Side-chain swaps in a minibinder for a 14-3-3 protein

The target is a 14-3-3 domain-containing protein from Rotaria sordida, or possibly one domain of it. Its site is a helical surface where glycines and hydrophobic side chains lie beside polar and charged ones.

Target sequence: MPAAHPIRLGQALGFATFYYEILNARELACHLAKEAFDDALAELDTLNEDSYKDSISLMQLLRDNLTLWTNDAFNNNDVNQLEEH

The starting design is a helical minibinder of 94 residues: MSQIEELKKLKDEAYERGDLGLALVYAMMIIIATASADDKERLKAGKEYAKILPDKEYAKEMIAVLDEAAKNPDPKLAEKLFKKLEEVLKKLNQ

Folding the sequences together gives this model.
């Protein structure tokens, strides 16, 4: 299944959200969301017109979540993350 | 909050055009996103998920995995959930 296919993007978004909301694994959630977004961006030309709108919407959701989750981490744990590693 | 409402809109649009696989994916994302929400919202999300599935037993299994994950966070539960979703999507596409 191509990286830009909306089902693959939706599963990636669901998986990243599972890590963020349920497992409280913010860094992994951000990694999964960014990886899915970047892979989809590289393969957008593989979509037909029927899939294109859902793929774009899902990529926007991935980007919005990534921004929110990264901003949250930056505000809350920036110094602690650097020191603990 | 606004993500959940966007997901509901996407789910309804996919369902209305007959794209049940995508509607199912959106419904699952709503369930995951409501894991920290109140019980009423979680129940509503679960009912919408069950409407799309070809087998109500599968809906019960998926919701049970999410409920366990909320109590005992474990990456293996995420993998289990993902594999079950793939199985359901294959059934919808036959």
């Amino acid at each position: 299944m191509p990286a830009a296919h909306p089902i693959r993007l939706g599963q990636a978004l669901g998986f990243a959200t599972f890590y963020y909301e349920i497992l409280n694994a913010r860094e992994l959630a951000c990694h999964l969301a960014k990886e899915a977004f970047d892979d989809a961006l590289a393969e957008l030309d593989t979509l037909n017109e029927d899939s294109y709108k859902d793929s774009i919407s899902l990529m926007q959701l991935l980007r919005d979540n990534l921004t929110l989750w990264t901003n949250d981490a930056f505000n809350n744990n920036d110094v602690n993350q650097l020191e603990e590693h | 909050m606004s993500q959940i409402e966007e997901l509901k809109k996407l789910k309804d649009e996919a369902y209305e055009r007959g794209d049940l696989g995508l509607a199912l994916v959106y419904a699952m994302m709503i369930i995951i996103a409501t894991a920290s929400a109140d019980d009423k919202e979680r129940l509503k999300a679960g009912k919408e998920y069950a409407k799309i599935l070809p087998d109500k037993e599968y809906a019960k299994e998926m919701i049970a995995v999410l409920d366990e994950a909320a109590k005992n966070p474990d990456p293996k539960l995420a993998e289990k959930l993902f594999k079950k979703l793939e199985e359901v999507l294959k059934k919808l596409n036959q």

All structures and effects on binding described here come from computational prediction, not from experiment. Each variant makes swaps in the best binder so far, called the reference, and is compared with it.

The first variant pairs L7I and L10G in helix 1, where Leu7 rests against target Leu61 and Leu10 against target Ser57. What the pair produces is essentially unaltered predicted binding, so the reference stays. Ile7 only grazes Leu61 and Gly10 has no lasting partner, suggesting that the original contacts contribute little.

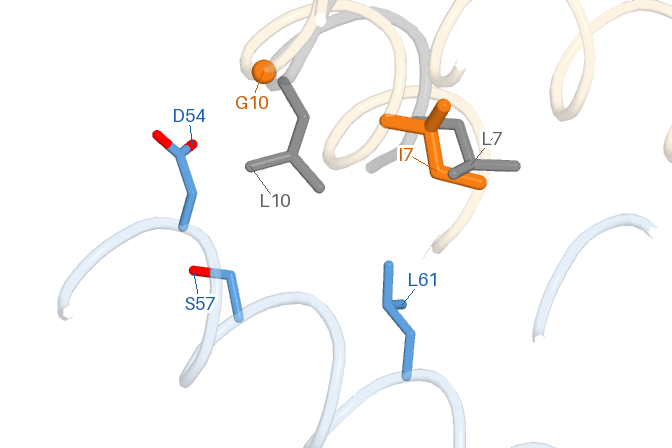
L7I and L10G near target Asp54, Ser57 and Leu61, with old side chains gray, new ones orange and target residues blue. Dashes in these pictures mark polar contacts in a single prediction; the discussion ignores those that don't recur across predictions.

In helix 2, Y26I replaces a tyrosine that hydrogen-bonds to target Asp54 and touches Leu58, while I32W replaces an isoleucine lying against target Gly14, Thr17 and Phe18. With both, the binder is predicted to grip far worse. No reliable pose emerges; the missing hydroxyl, the bulky tryptophan or both could be responsible.

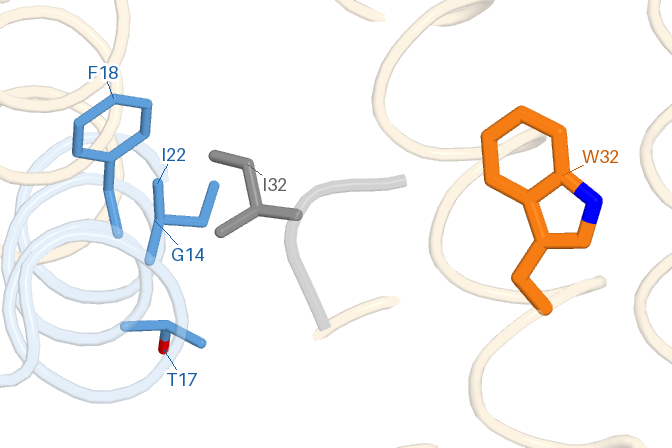
I32W laid onto the reference pose beside target Gly14, Thr17, Phe18 and Ile22.

R17Q changes the helix 1 arginine that forms a salt bridge with target Asp54. This variant is expected to bind far more weakly than the reference, and its placement is uncertain. Glutamine is polar but neutral, so the charge pair probably helps anchor the binder.

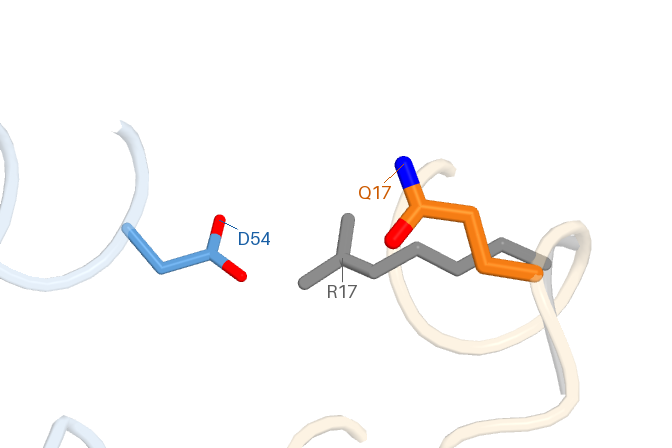
R17Q beside target Asp54.

E6K and L85Q come together, replacing Glu6 in helix 1, which touches target Leu61, and Leu85 in helix 5, which touches target Gln11. The result is far tighter predicted binding, and this variant becomes the reference. Lys6 forms a salt bridge with target Asp64, and Gln85 hydrogen-bonds to Gln11. Binder Phe82 and Leu89 also gain contacts with target Phe18 and Gln11, respectively. Both swaps supply plausible polar partners, but their contributions cannot be separated.

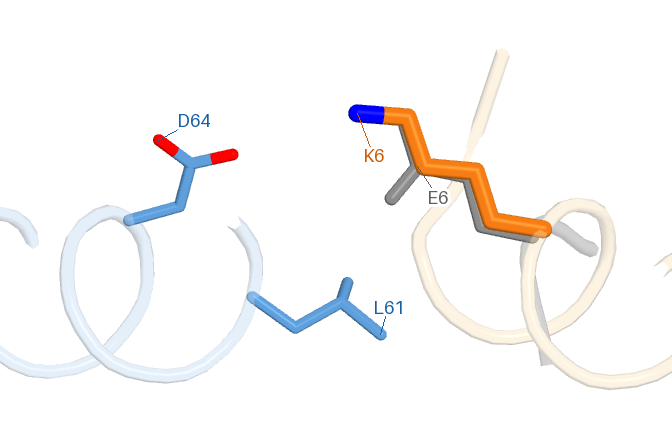
E6K beside target Leu61 and Asp64.

Q3A shortens a helix 1 glutamine that touches target Leu61 and hydrogen-bonds to Asn65. With alanine, the modelled grip is worse. Ala3 keeps neither contact, so the amide probably helps secure this end of the helix.

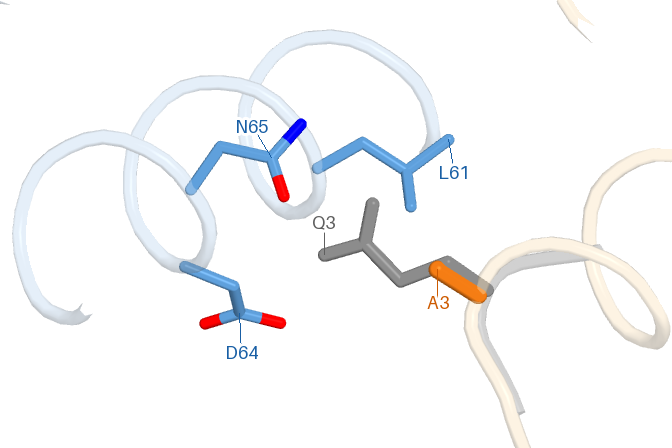
Q3A near target Leu61, Asp64 and Asn65.

The next variant combines L22W and A78M. Leu22 in helix 2 meets target Pro6, Ile7 and Asp54, and Ala78 in helix 5 meets target Phe15, Phe18 and Tyr19. This binder is predicted to bind far more weakly and finds no dependable pose. Either enlargement might crowd a close fit.

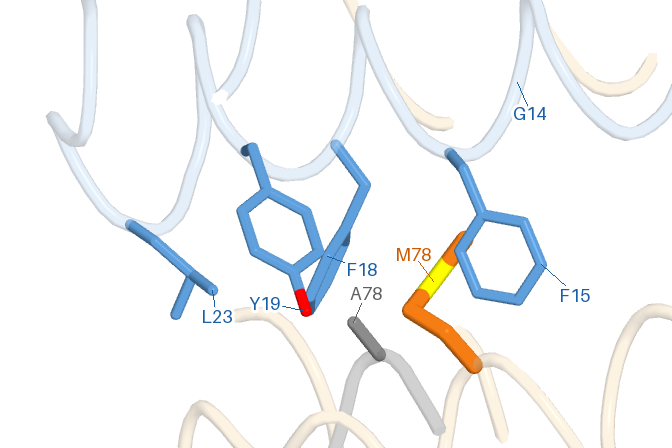
A78M among target Phe15, Phe18 and Tyr19.

A78H changes the same alanine, now alongside L77A, which trims a leucine that just brushes target Phe18. What these swaps produce is far weaker computed binding, again without a clear placement. Histidine may be too large for the target's aromatic cluster, although losing Leu77 could also matter.

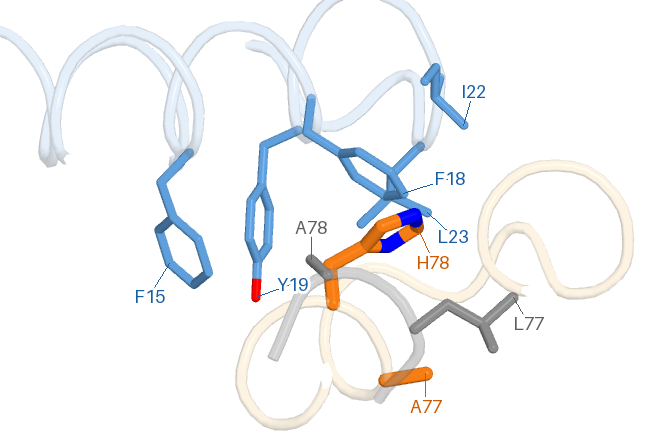
L77A and A78H laid onto the reference pose near target Phe15, Phe18 and Tyr19.

E79W replaces a helix 5 glutamate in marginal contact with target Phe15. With tryptophan, the binder is expected to hold far less well. The new ring only skims target Leu28, and such slight contacts do not explain so large a loss.

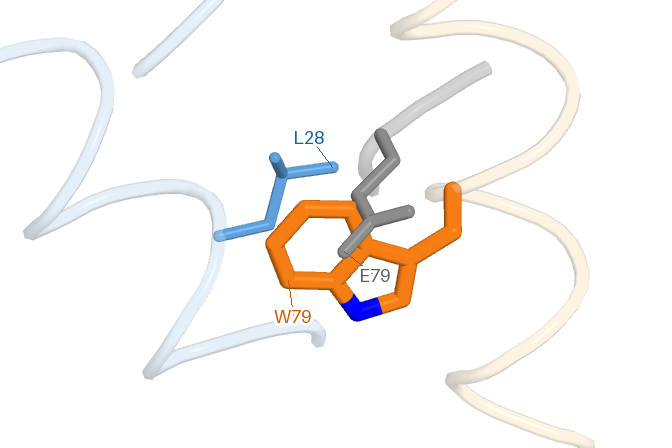
E79W near target Leu28, with the reference laid onto the variant's pose.

L22F alters only the leucine facing target Pro6, Ile7 and Asp54. The variant binds far more weakly in the prediction. Phe22 keeps the same neighbors, so shape may be the cause: a rigid aromatic ring could fit poorly here, which would also agree with the earlier tryptophan variant.

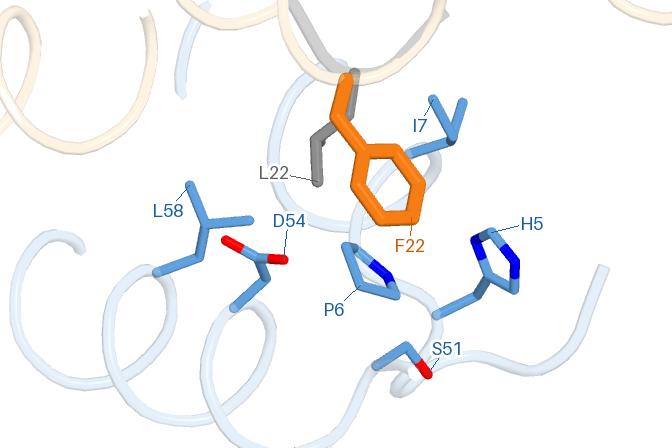
L22F beside target Pro6, Ile7 and Asp54.

I32Q puts an amide where isoleucine covers target Gly14, Thr17 and Phe18. The swap produces far weaker predicted binding. The binder adopts a different pose, and Gln32 retains only Thr17 of those partners. A compact hydrophobic group here probably helps seat helix 2.

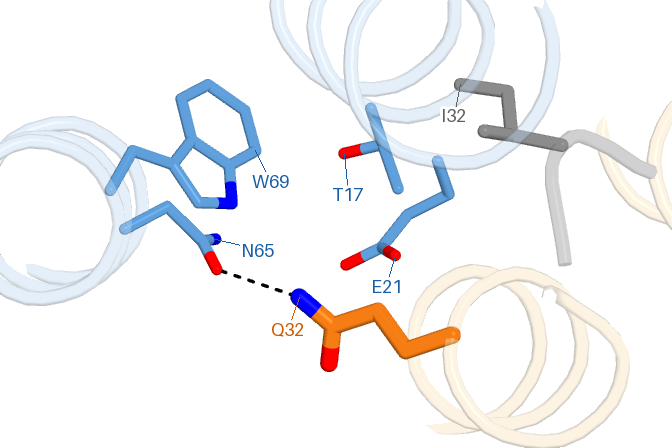
I32Q near target Thr17, Glu21, Asn65 and Trp69, with the reference laid onto the variant's pose.

E86D shortens a helix 5 glutamate that scarcely reaches target Gln11. With aspartate, the computed grip is about the same, and the swap is not kept. Asp86 hydrogen-bonds to Gln11, but the bond may do little more than replace bonds to water.

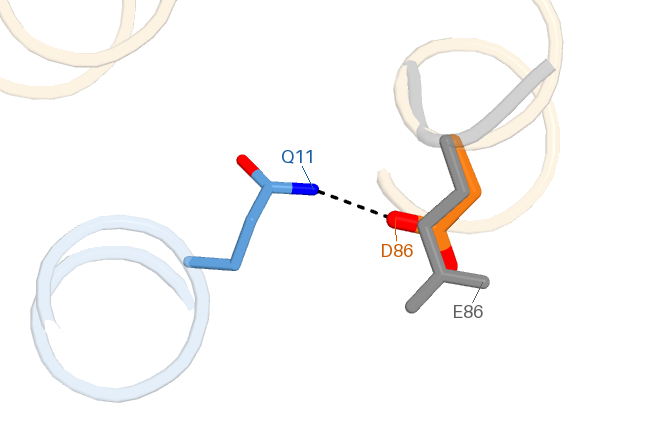
E86D beside target Gln11.

M29W replaces a helix 2 methionine lying over target Gly10, Leu13 and Gly14, and comes with A78M at the target's aromatic cluster. This variant is predicted to bind far more weakly. Trp29 meets target Leu13, Thr17 and Leu61 and hydrogen-bonds to Thr17, while Met78 lacks alanine's contact with target Tyr19. Binder Tyr26 loses its hydrogen bond to target Asp54, suggesting that the added bulk disturbs the wider interface.

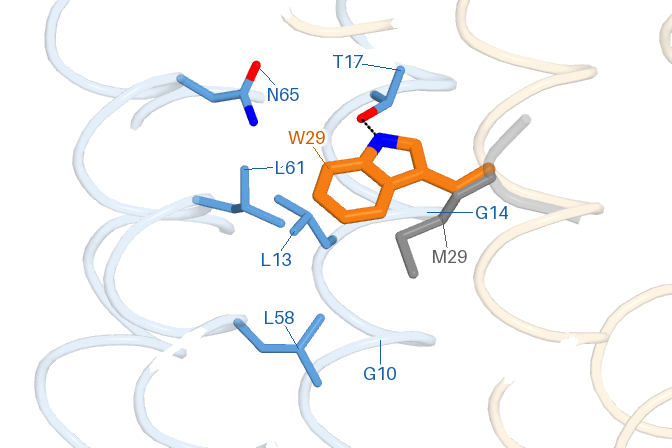
M29W among target Gly10, Leu13, Gly14, Thr17 and Leu61.

V25N changes a helix 2 valine nestled against target Ile7 and Gly10. What it produces is weaker modelled binding. Asn25 hydrogen-bonds to the Ile7 backbone, and binder Ser36 to target Glu21, but binder Phe82 loses target Phe18 and binder Gln85 its bond to target Gln11. The new bonds apparently fail to repay these losses and the removal of valine's hydrophobic surface.

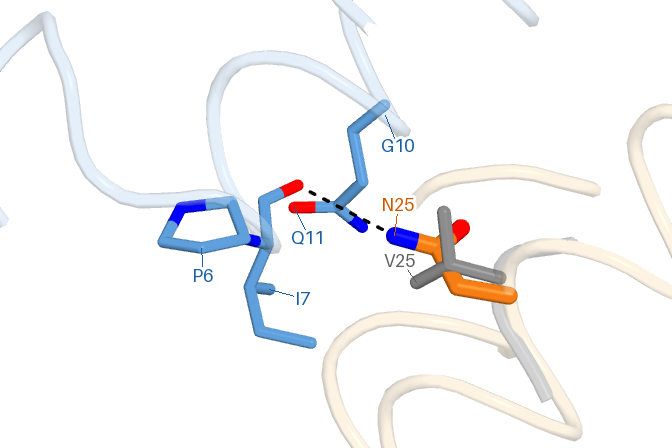
V25N near target Ile7, Gly10 and Gln11.

A70E replaces a helix 4 alanine at the edge of contact with target Ile22. With glutamate, the predicted grip is far worse, and no trustworthy pose results. A longer, charged side chain may be poorly tolerated beside this hydrophobic patch, or may disturb the binder's own fold.

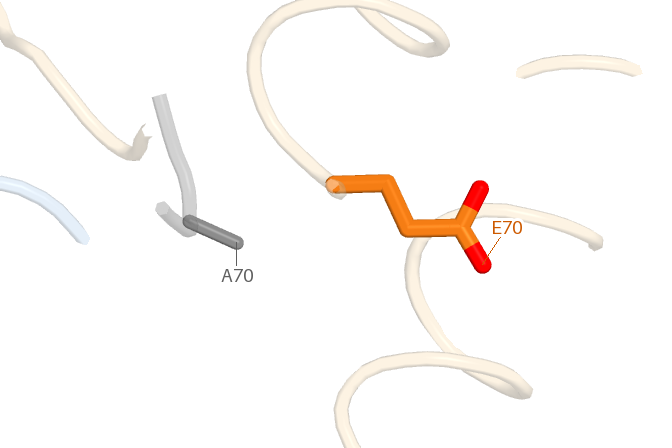
A70E laid onto the reference pose, with no target residue close enough to draw.

A69L and P75M alter Ala69 in helix 4, which touches target Phe18, and Pro75 in helix 5, which touches target Leu23. This binder is expected to bind more weakly than the reference. Both contacts persist and Met75 adds target Tyr19, but binder Leu81 loses Phe18. Crowding or the loss of proline's rigidity could be the cause.

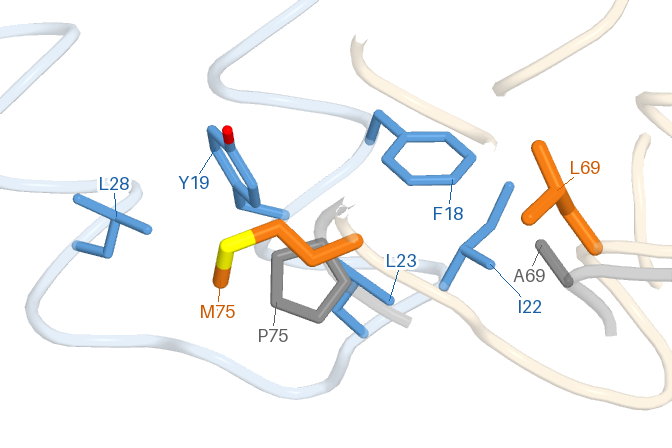
A69L and P75M near target Phe18, Tyr19 and Leu23.

I32T returns to the isoleucine over target Gly14, Thr17 and Phe18. The outcome is weaker predicted binding. Thr32 keeps Thr17 and Phe18 but no longer reaches Gly14. Threonine is branched like isoleucine, though smaller and more polar, which may explain why it costs less than glutamine does.

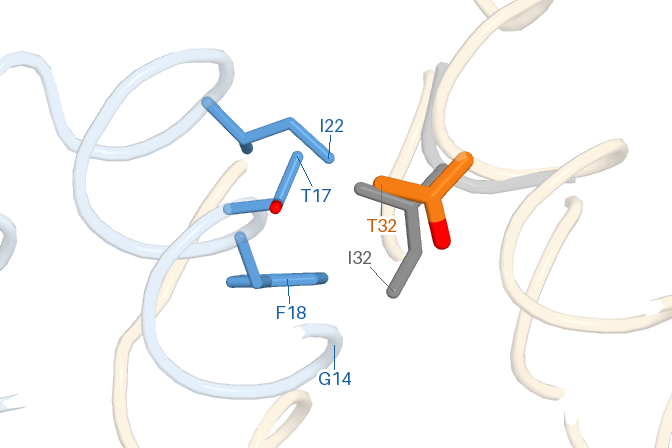
I32T beside target Gly14, Thr17 and Phe18.

M29N replaces the methionine over target Gly10, Leu13 and Gly14. With asparagine, the binder is predicted to grip better, and it becomes the reference. Asn29 still touches Leu13 and hydrogen-bonds to the backbone of both glycines. Glycine leaves its backbone accessible, which probably suits a short amide better than methionine or tryptophan. Elsewhere, binder Leu7 gains contact with target Leu61 and binder Phe82 with target Gln11, while binder Gln85 loses its hydrogen bond.

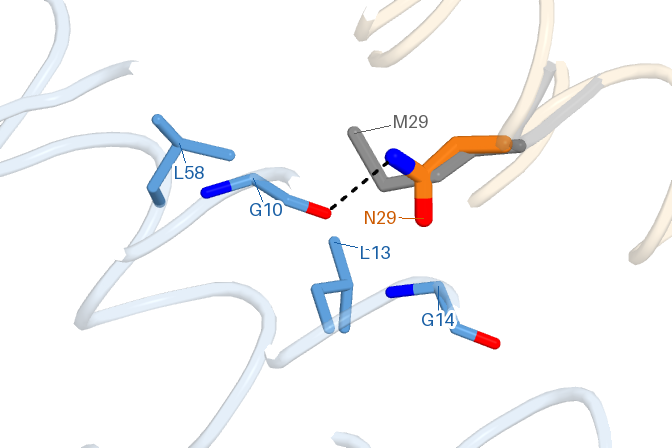
M29N beside target Gly10, Leu13 and Gly14.

L7F and D74W change Leu7, against target Leu61, and the loop residue Asp74, which lightly brushes target Leu23. This variant is computed to bind far more weakly. Phe7 adds target Leu13, while Trp74 finds no stable partner. Binder Asn29 loses Leu13, and binder Lys6 and Leu66 lose target Leu61 and Phe18, respectively. The phenyl ring may displace its neighbors, though the loop swap could share responsibility.

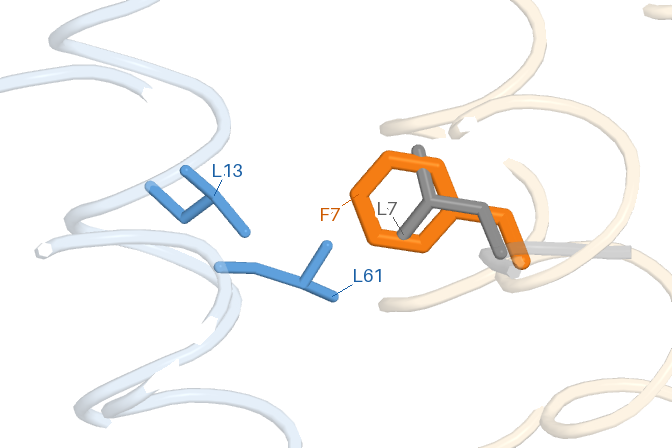
L7F beside target Leu13 and Leu61.

The best design overall carries E6K, M29N and L85Q. Its interface is modelled with confidence, and its predicted binding is far stronger than that of the start.

Final sequence: MSQIEKLKKLKDEAYERGDLGLALVYAMNIIIATASADDKERLKAGKEYAKILPDKEYAKEMIAVLDEAAKNPDPKLAEKLFKKQEEVLKKLNQ

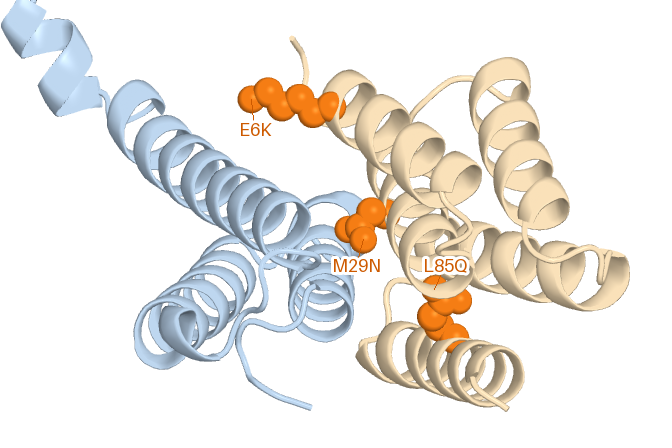
The final complex, with the target pale blue, the binder pale orange and the side chains from E6K, M29N and L85Q as orange spheres.

Against this target, the predictions favor a binder whose helix 1 offers charged and polar partners: Arg17 for target Asp54, Gln3 for target Asn65 and probably Lys6 for target Asp64, a swap tested only together with L85Q. On helix 2 they favor aliphatic side chains at Leu22, Val25 and Ile32, and a short amide at position 29 to meet the backbone of target Gly10 and Gly14. Paired swaps suggest, less firmly, keeping binder Tyr26 and Pro75, and leaving Ala69 and Ala78 small against target Phe18.

The predictions disfavor polar replacements at binder positions 25 and 32, glutamate at 70, and added bulk in or beside the interface. Every variant that introduces an aromatic ring has far weaker predicted binding, even when the ring makes new contacts.